# Reading a nanobody interface on the ferric uptake regulator

Target, the ferric uptake regulation protein from Pseudomonadota: MMDKSTSRATAPHDHSHCQSEALTRAEALCDERGVRLTPLRRKVLELIWNSHKPVGAYAILDHLREGDRGAAPPTVYRALDFLLENGLIHKLESLNAFIGCDHPEDRHVSQFLICTKCGSAVEIQDPAISSAVRKSASSAGFTVSRLTIELQGLCPNCAGAA

Starting nanobody: QVQLQESGGGLVQAGGSLRLSCAASGSNLSRYAFGWYRQAPGKEREFVAGISRFGVIIYADSVKGRFTISRDNDTVYLQMNSLKPEDTAVYYCAADRFRLDSDSSEYEYWGQGTQVTVSS

Predicted structure:
């Protein structure tokens, strides 16, 4: 078993290989947890991983309707809710869009770097950032029930463009 | 065990606006998704807008850009702008609990409906 094919998601260029591994990992996690990754739920996850950019709910609905014109909006957001609940995808609040989770095995807090020009998004996991935010909230006596950290700016490609 | 009560319907001129409210009562409402449906006479009930437990929002194509769904704790709103005569219908609030074991699009709880009439 190759370590870099199963546990590391550090290179953007391995997107298609990361998709295969991500789907296999999701199936294993759902089996382990006793929840069903139904064909619909798997298809939605696949659509999110196939994209180079965050995917919105409307794009998912449009794709499902290509195969089944009766696909309903509640079907889409219930599938998205399942994937979110199980840590298989992340919601980018500022974009109202979704990306695959690189590390669904670990219930962790990620930070997201969002390019305002091209719309690309990268997940990073810096525990120092998460710890500082939680410590600040705790010092204020605030009980955190949900934590989302999104940074907007320019990716290297867009920052270098003249 | 969830009760839904719509309000805010009425008669309005084409191009006008209305805001519908849906007051929900029950336990564990944070675990529920909410939606608005409408039914015109002689037609099947159709989806208008939905907001999931995790805040995923979807609109029907016919209302995109004109209607806005929002939620404040136990109250769900539908702001309807630029109303057209074809928006005339009974509008229903619906709620359903997130379920890990189901792909169903069916909502479990429904309100009694509120009439919206758009005159030309």

The site centers on the target's helical stretch from Pro73 to Glu85, with Ala57, Tyr58, Lys91 and Phe98 toward one side and Arg36, Thr38, Leu40 and Arg41 toward the other. The nanobody approaches mainly through its CDR2 and CDR3 loops. Numbering is sequential along each chain, not by an antibody scheme.

All structures and effects here come from comparing computed interfaces, and none is measured. Each candidate makes one substitution in the baseline, the best design so far, which changes only when a candidate beats it.

## Around the target's Glu85 and Arg41

Would ordering F54N, in CDR2, give me a better binder than I have now?

Result: No, a far worse one is predicted. The binder's Phe54 rests against target Asp81, Leu84 and Glu85, and with asparagine the complex has no reliable pose. A small polar amide probably cannot replace the ring's broad nonpolar cover.

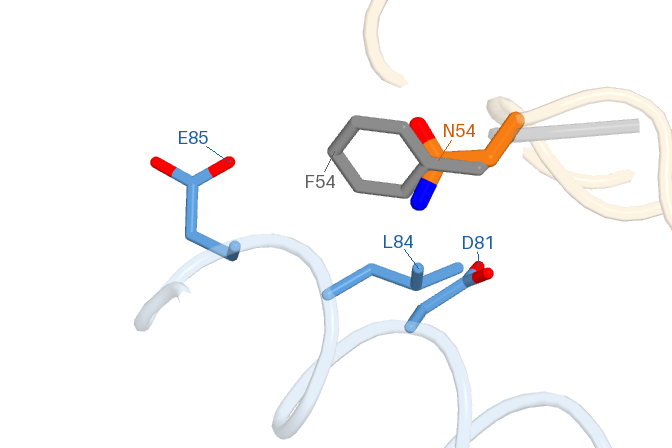
F54N laid onto the baseline pose near target Asp81, Leu84 and Glu85, with the old side chain gray, the new one orange and target residues blue. Only one of the repeated predictions is pictured each time, with dashes for its possible hydrogen bonds; the description keeps to bonds found in a majority of the models.

Could F98D, in CDR3, weaken the interaction with the target?

Result: Unlikely; it is expected to stay similar. The binder's Phe98 lies against target Asp81, Phe82 and Glu85, while aspartate brings a negative charge near those two acids. The contacts do not explain why this is tolerated. The baseline keeps phenylalanine.

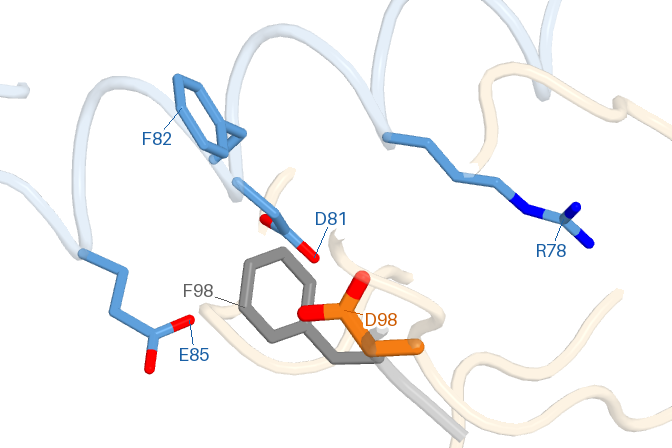
F98D with target Arg78, Asp81, Phe82 and Glu85.

If you tried D103A in CDR3, what outcome for binding would you anticipate?

Result: A large predicted decline. The binder's Asp103 forms a salt bridge with target Arg41, hydrogen-bonds to Thr38 and fits against Thr38 and Leu40. Alanine can make neither polar interaction, and the pose becomes uncertain, suggesting that this carboxylate anchors the loop.

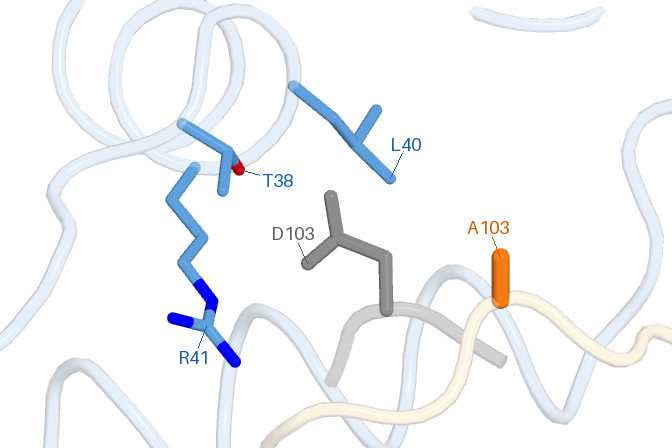
D103A with target Thr38, Leu40 and Arg41.

## The target's Tyr58 and the flanks of the site

Would Y59W, in CDR2, make a better binder?

Result: No, the prediction is a worse one. The binder's Tyr59 hydrogen-bonds through its backbone to target Tyr58. Tryptophan keeps that bond and adds packing on the same residue, so the contacts alone do not account for the loss.

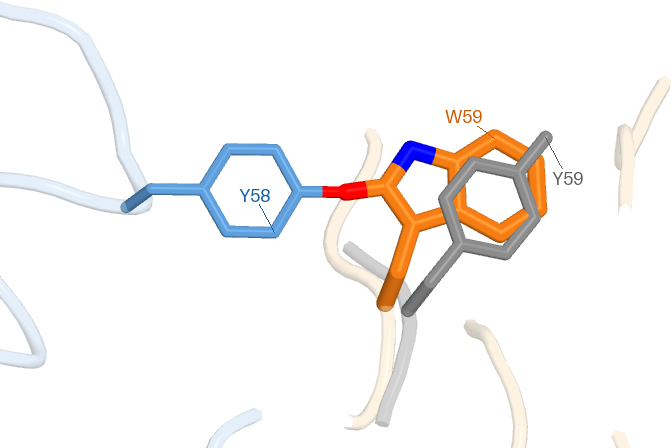
Y59W with target Tyr58.

Could S102W, in CDR3, weaken the interaction?

Result: Yes, it likely weakens it greatly. The binder's Ser102 makes a backbone hydrogen bond to target Arg41, which tryptophan only grazes. Binder Asp103 also loses its packing on Thr38 and Leu40, and Tyr59 its bond to target Tyr58. The bulky ring seems to disturb the fit well beyond its own position.

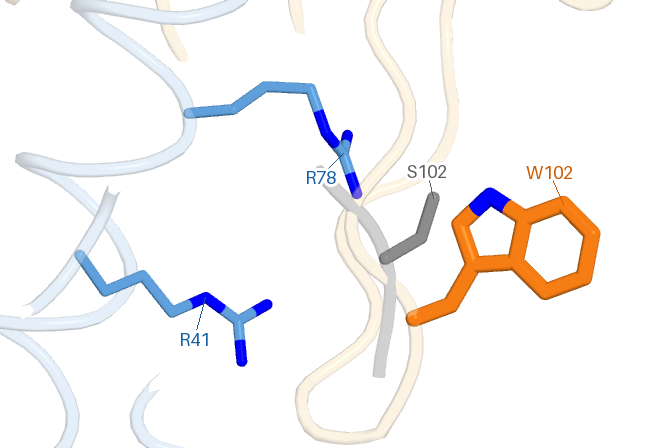
S102W with target Arg41 and Arg78.

What would you anticipate for binding from F54K, in CDR2?

Result: A steep decline is predicted. Lysine might seem a natural partner for target Asp81 and Glu85, yet no dependable pose emerges. The phenylalanine's flat surface against those residues and Leu84 apparently matters more than a complementary charge.

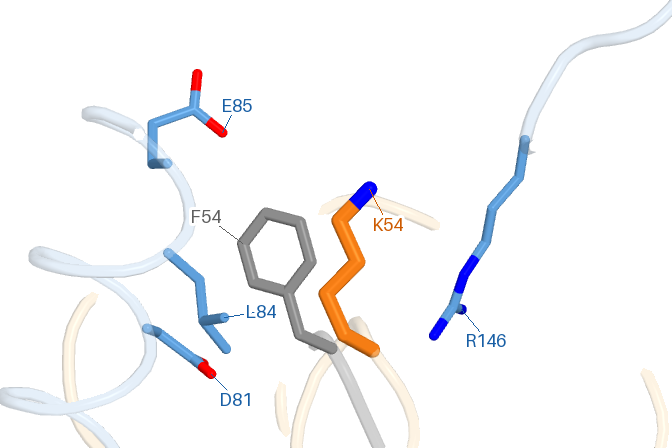
F54K laid onto the baseline pose near target Asp81, Leu84, Glu85 and Arg146.

Would ordering I57M, in CDR2, get me a better binder?

Result: No, a worse one is expected. The binder's Ile57 only brushes target Tyr58 and Asn96, and methionine only Tyr58. Elsewhere, binder Val56 loses contact with target Leu80, while binder Phe98 gains contact with Arg78. The branched isoleucine may help hold its neighbors in place.

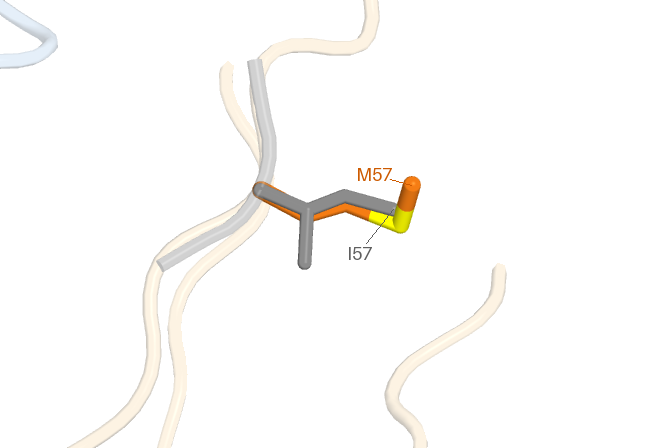
I57M, with no target residue close enough to be drawn.

Could D101Q, in CDR3, loosen the interaction?

Result: Yes, it is predicted to weaken it. The binder's Asp101 has only marginal contact with target Arg41. Glutamine adds a hydrogen bond to the backbone of target Gly34, and binder Leu100 gains packing on Val35. These gains may not repay the loss of a negative charge near arginine.

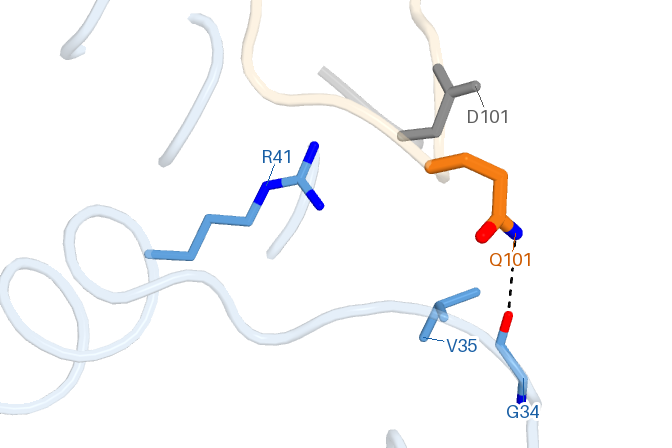
D101Q with target Gly34, Val35 and Arg41.

If you tried D103K in CDR3, how would you expect binding to respond?

Result: With a large decline, as modelled. Lysine replaces the aspartate that pairs with target Arg41 and Thr38, and no convincing pose remains. Like charges would repel here, but since alanine also fares badly, losing the carboxylate may be explanation enough.

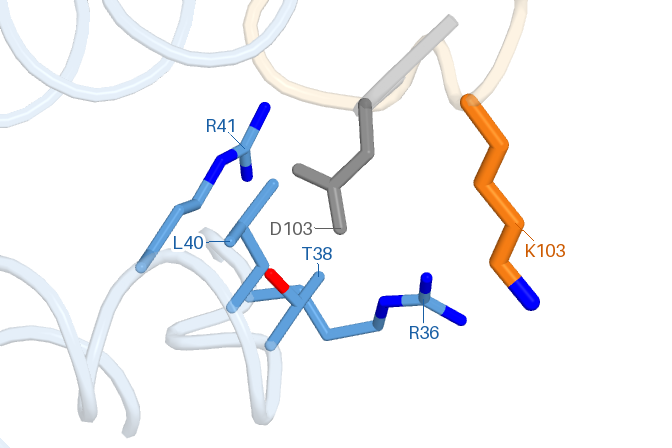
D103K with target Arg36, Thr38, Leu40 and Arg41.

## Along the target's central helix and nearby Tyr58

Would S52Y, in CDR2, give me a better binder?

Result: No, the computed outcome is far worse. The binder's Ser52 tucks against target Tyr77 and hydrogen-bonds to Asp81. With tyrosine the complex cannot be placed with confidence. Both residues carry a hydroxyl, but this spot probably has room only for the short one.

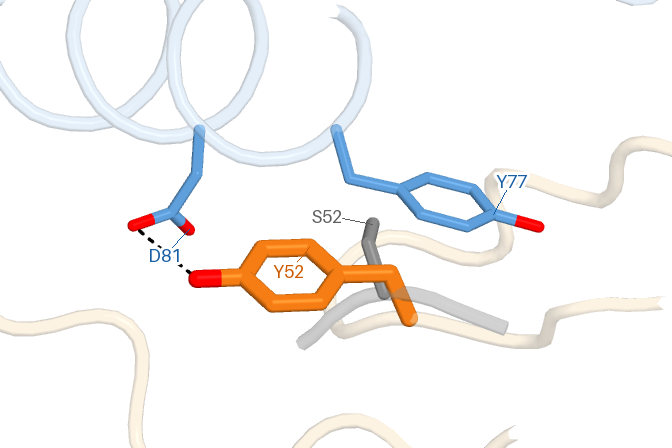
S52Y with target Tyr77 and Asp81.

Could E106D, in CDR3, weaken the interaction?

Result: Unlikely; predicted binding stays about the same. The binder's Glu106 scarcely reaches target Arg78, and the shorter aspartate has no lasting contact, so little seems at stake. Binder Asp101 picks up a backbone hydrogen bond to target Arg36 without a clear benefit, and the baseline keeps Glu106.

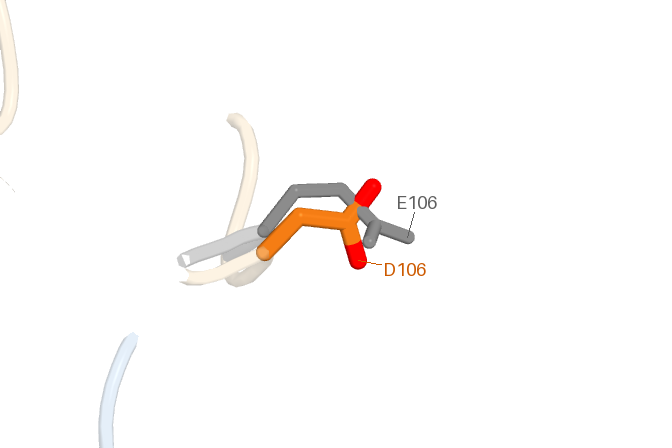
E106D, with no target residue near enough to be shown.

What outcome for binding would you anticipate from F54D, in CDR2?

Result: A large predicted decline, with no trustworthy pose. Aspartate gives up the ring's packing on target Asp81, Leu84 and Glu85 and would put an acid beside two others. Neutral, positive and negative replacements all fare badly, which points to lost nonpolar surface as the shared cause.

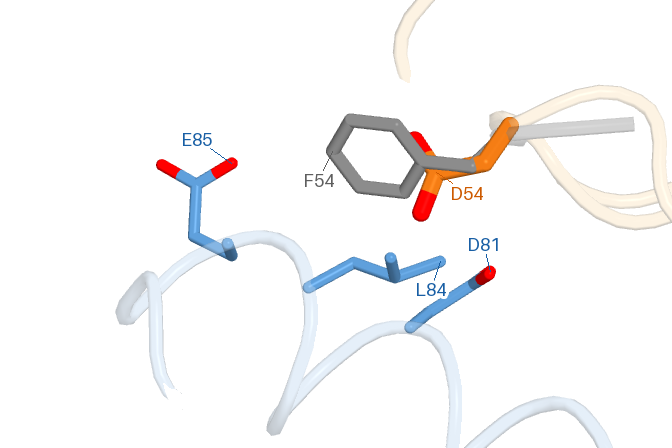
F54D laid onto the baseline pose near target Asp81, Leu84 and Glu85.

Would ordering I58L, in CDR2, give me a better binder than I have now?

Result: Yes, a better one is predicted. The binder's Ile58 nestles among target Ala57, Pro73, Val76 and Tyr77. Leucine keeps all of these and also reaches target Tyr58. Branching one carbon farther from the backbone seems to suit this nonpolar hollow, and I58L joins the baseline.

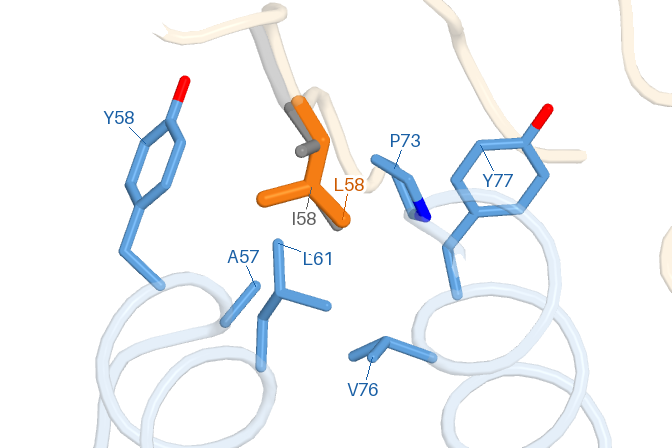
I58L with target Ala57, Tyr58, Leu61, Pro73, Val76 and Tyr77.

Could S105E, in CDR3, weaken the interaction?

Result: Yes, it likely does. The binder's Ser105 lightly touches target Ala72, Pro74, Thr75 and Arg78, whereas glutamate hydrogen-bonds to Thr75. That bond may not cover the cost of fitting a longer, charged side chain so close to the helix.

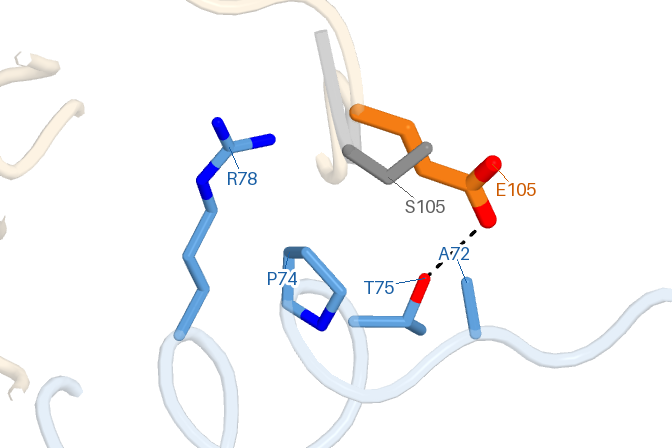
S105E with target Ala72, Pro74, Thr75 and Arg78.

If you tried Y59R in CDR2, what would you expect for binding?

Result: A predicted decline. Arginine keeps the backbone hydrogen bond to target Tyr58 and adds another bond to it, while binder Phe54 gains a backbone bond to target Lys91. As with tryptophan, the extra contacts leave the loss unexplained. Tyrosine may support the nanobody's own structure.

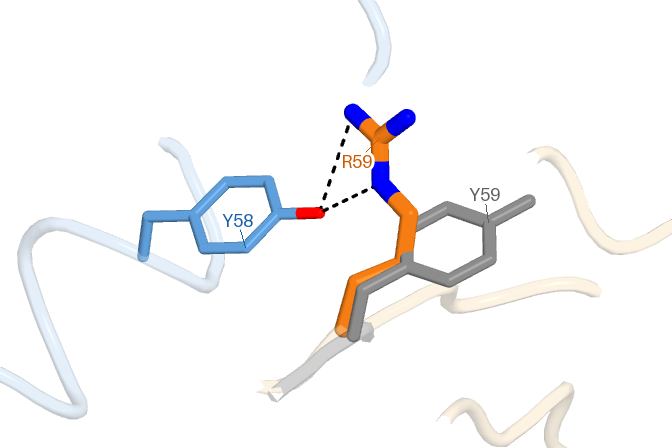
Y59R with target Tyr58.

## The target's arginines and the Tyr77 patch

Would D101N, in CDR3, make a better binder?

Result: No, a worse one is expected. In this baseline, binder Asp101 skims target Arg36 and Arg41, and asparagine instead hydrogen-bonds to the backbone of Arg36. It nearly matches aspartate in shape, so together with the glutamine candidate it suggests that the charge is what counts.

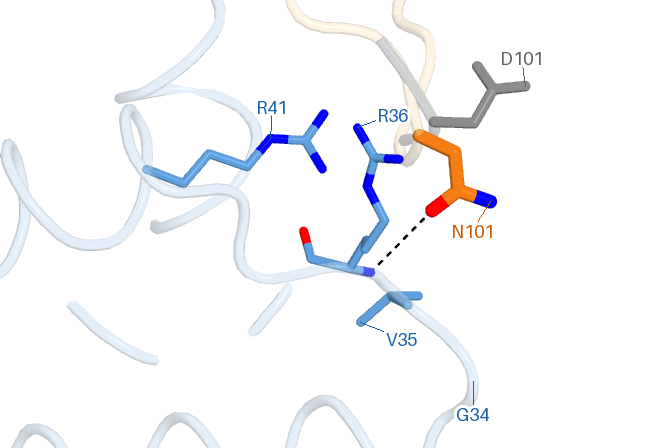
D101N with target Gly34, Val35, Arg36 and Arg41.

Could L100D, in CDR3, weaken the interaction?

Result: Unlikely; it is predicted to strengthen it. The binder's Leu100 leans on target Phe82 and makes a backbone hydrogen bond to Arg41. Aspartate keeps the bond and drops the packing. No new contact explains the gain, though an acid may suit this arginine-rich neighborhood. L100D is carried forward alongside I58L.

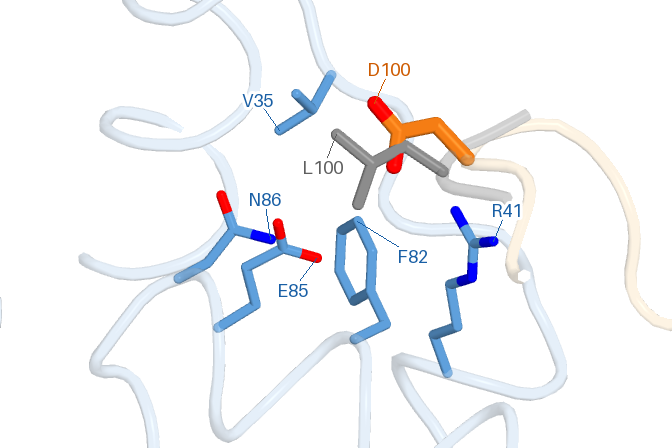
L100D with target Val35, Arg41, Phe82, Glu85 and Asn86.

What outcome for binding would you anticipate from V56I, in CDR2?

Result: A predicted improvement. Isoleucine meets the same target residues as valine, namely Tyr77, Leu80 and Phe98, and its extra carbon plausibly fills that greasy patch better. The gain comes even though binder Gly55 loses its backbone bond to target Lys91 and binder Asp96 its salt bridge with Arg78. V56I enters the baseline.

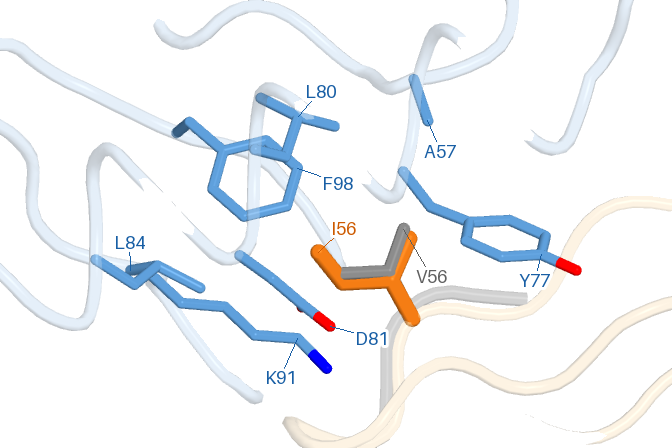
V56I with target Ala57, Tyr77, Leu80, Asp81, Leu84, Lys91 and Phe98.

## What this target wants

The best design combines V56I, I58L and L100D: QVQLQESGGGLVQAGGSLRLSCAASGSNLSRYAFGWYRQAPGKEREFVAGISRFGIILYADSVKGRFTISRDNDTVYLQMNSLKPEDTAVYYCAADRFRDDSDSSEYEYWGQGTQVTVSS

It is predicted to bind far better than the starting nanobody, with a confidently modelled interface. In this complex, binder Asp100 forms a salt bridge with target Arg78, and binder Asp101 joins Asp103 in pairing with Arg41.

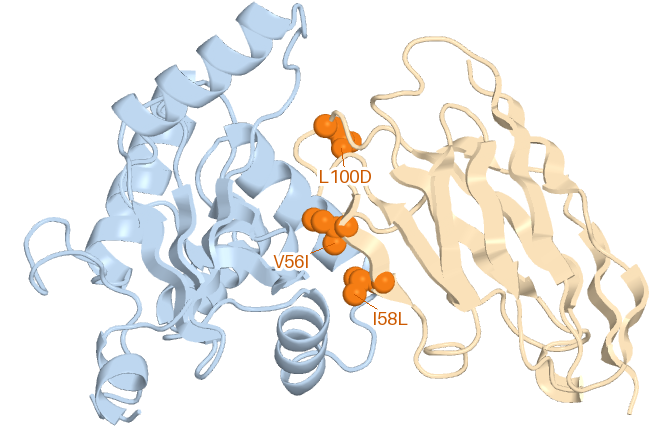
The whole final complex, with the target pale blue, the binder pale orange and the side chains that differ from the start as orange spheres.

In CDR2, the predictions favor well-fitted nonpolar side chains: Phe54 over target Leu84 and its acidic neighbors, Ile56 on the patch formed by Tyr77, Leu80 and Phe98, and Leu58 in the hollow by Pro73 and Val76. They also favor keeping the binder's small Ser52, which bonds to target Asp81, along with Ile57 and Tyr59.

In CDR3, they favor acids facing the target's arginines. Binder Asp103 appears to be the anchor, supported by Asp100 and Asp101, with small serines at 102 and 105. Binder positions 98 and 106 each tolerate aspartate without benefit.

The changes to avoid, by these predictions, are polar or charged residues at binder position 54, bulky rings at 52 or 102, and loss of the negative charge at 101 or 103. An added hydrogen bond is a poor guide here, since several candidates gain one and are still predicted to bind less well.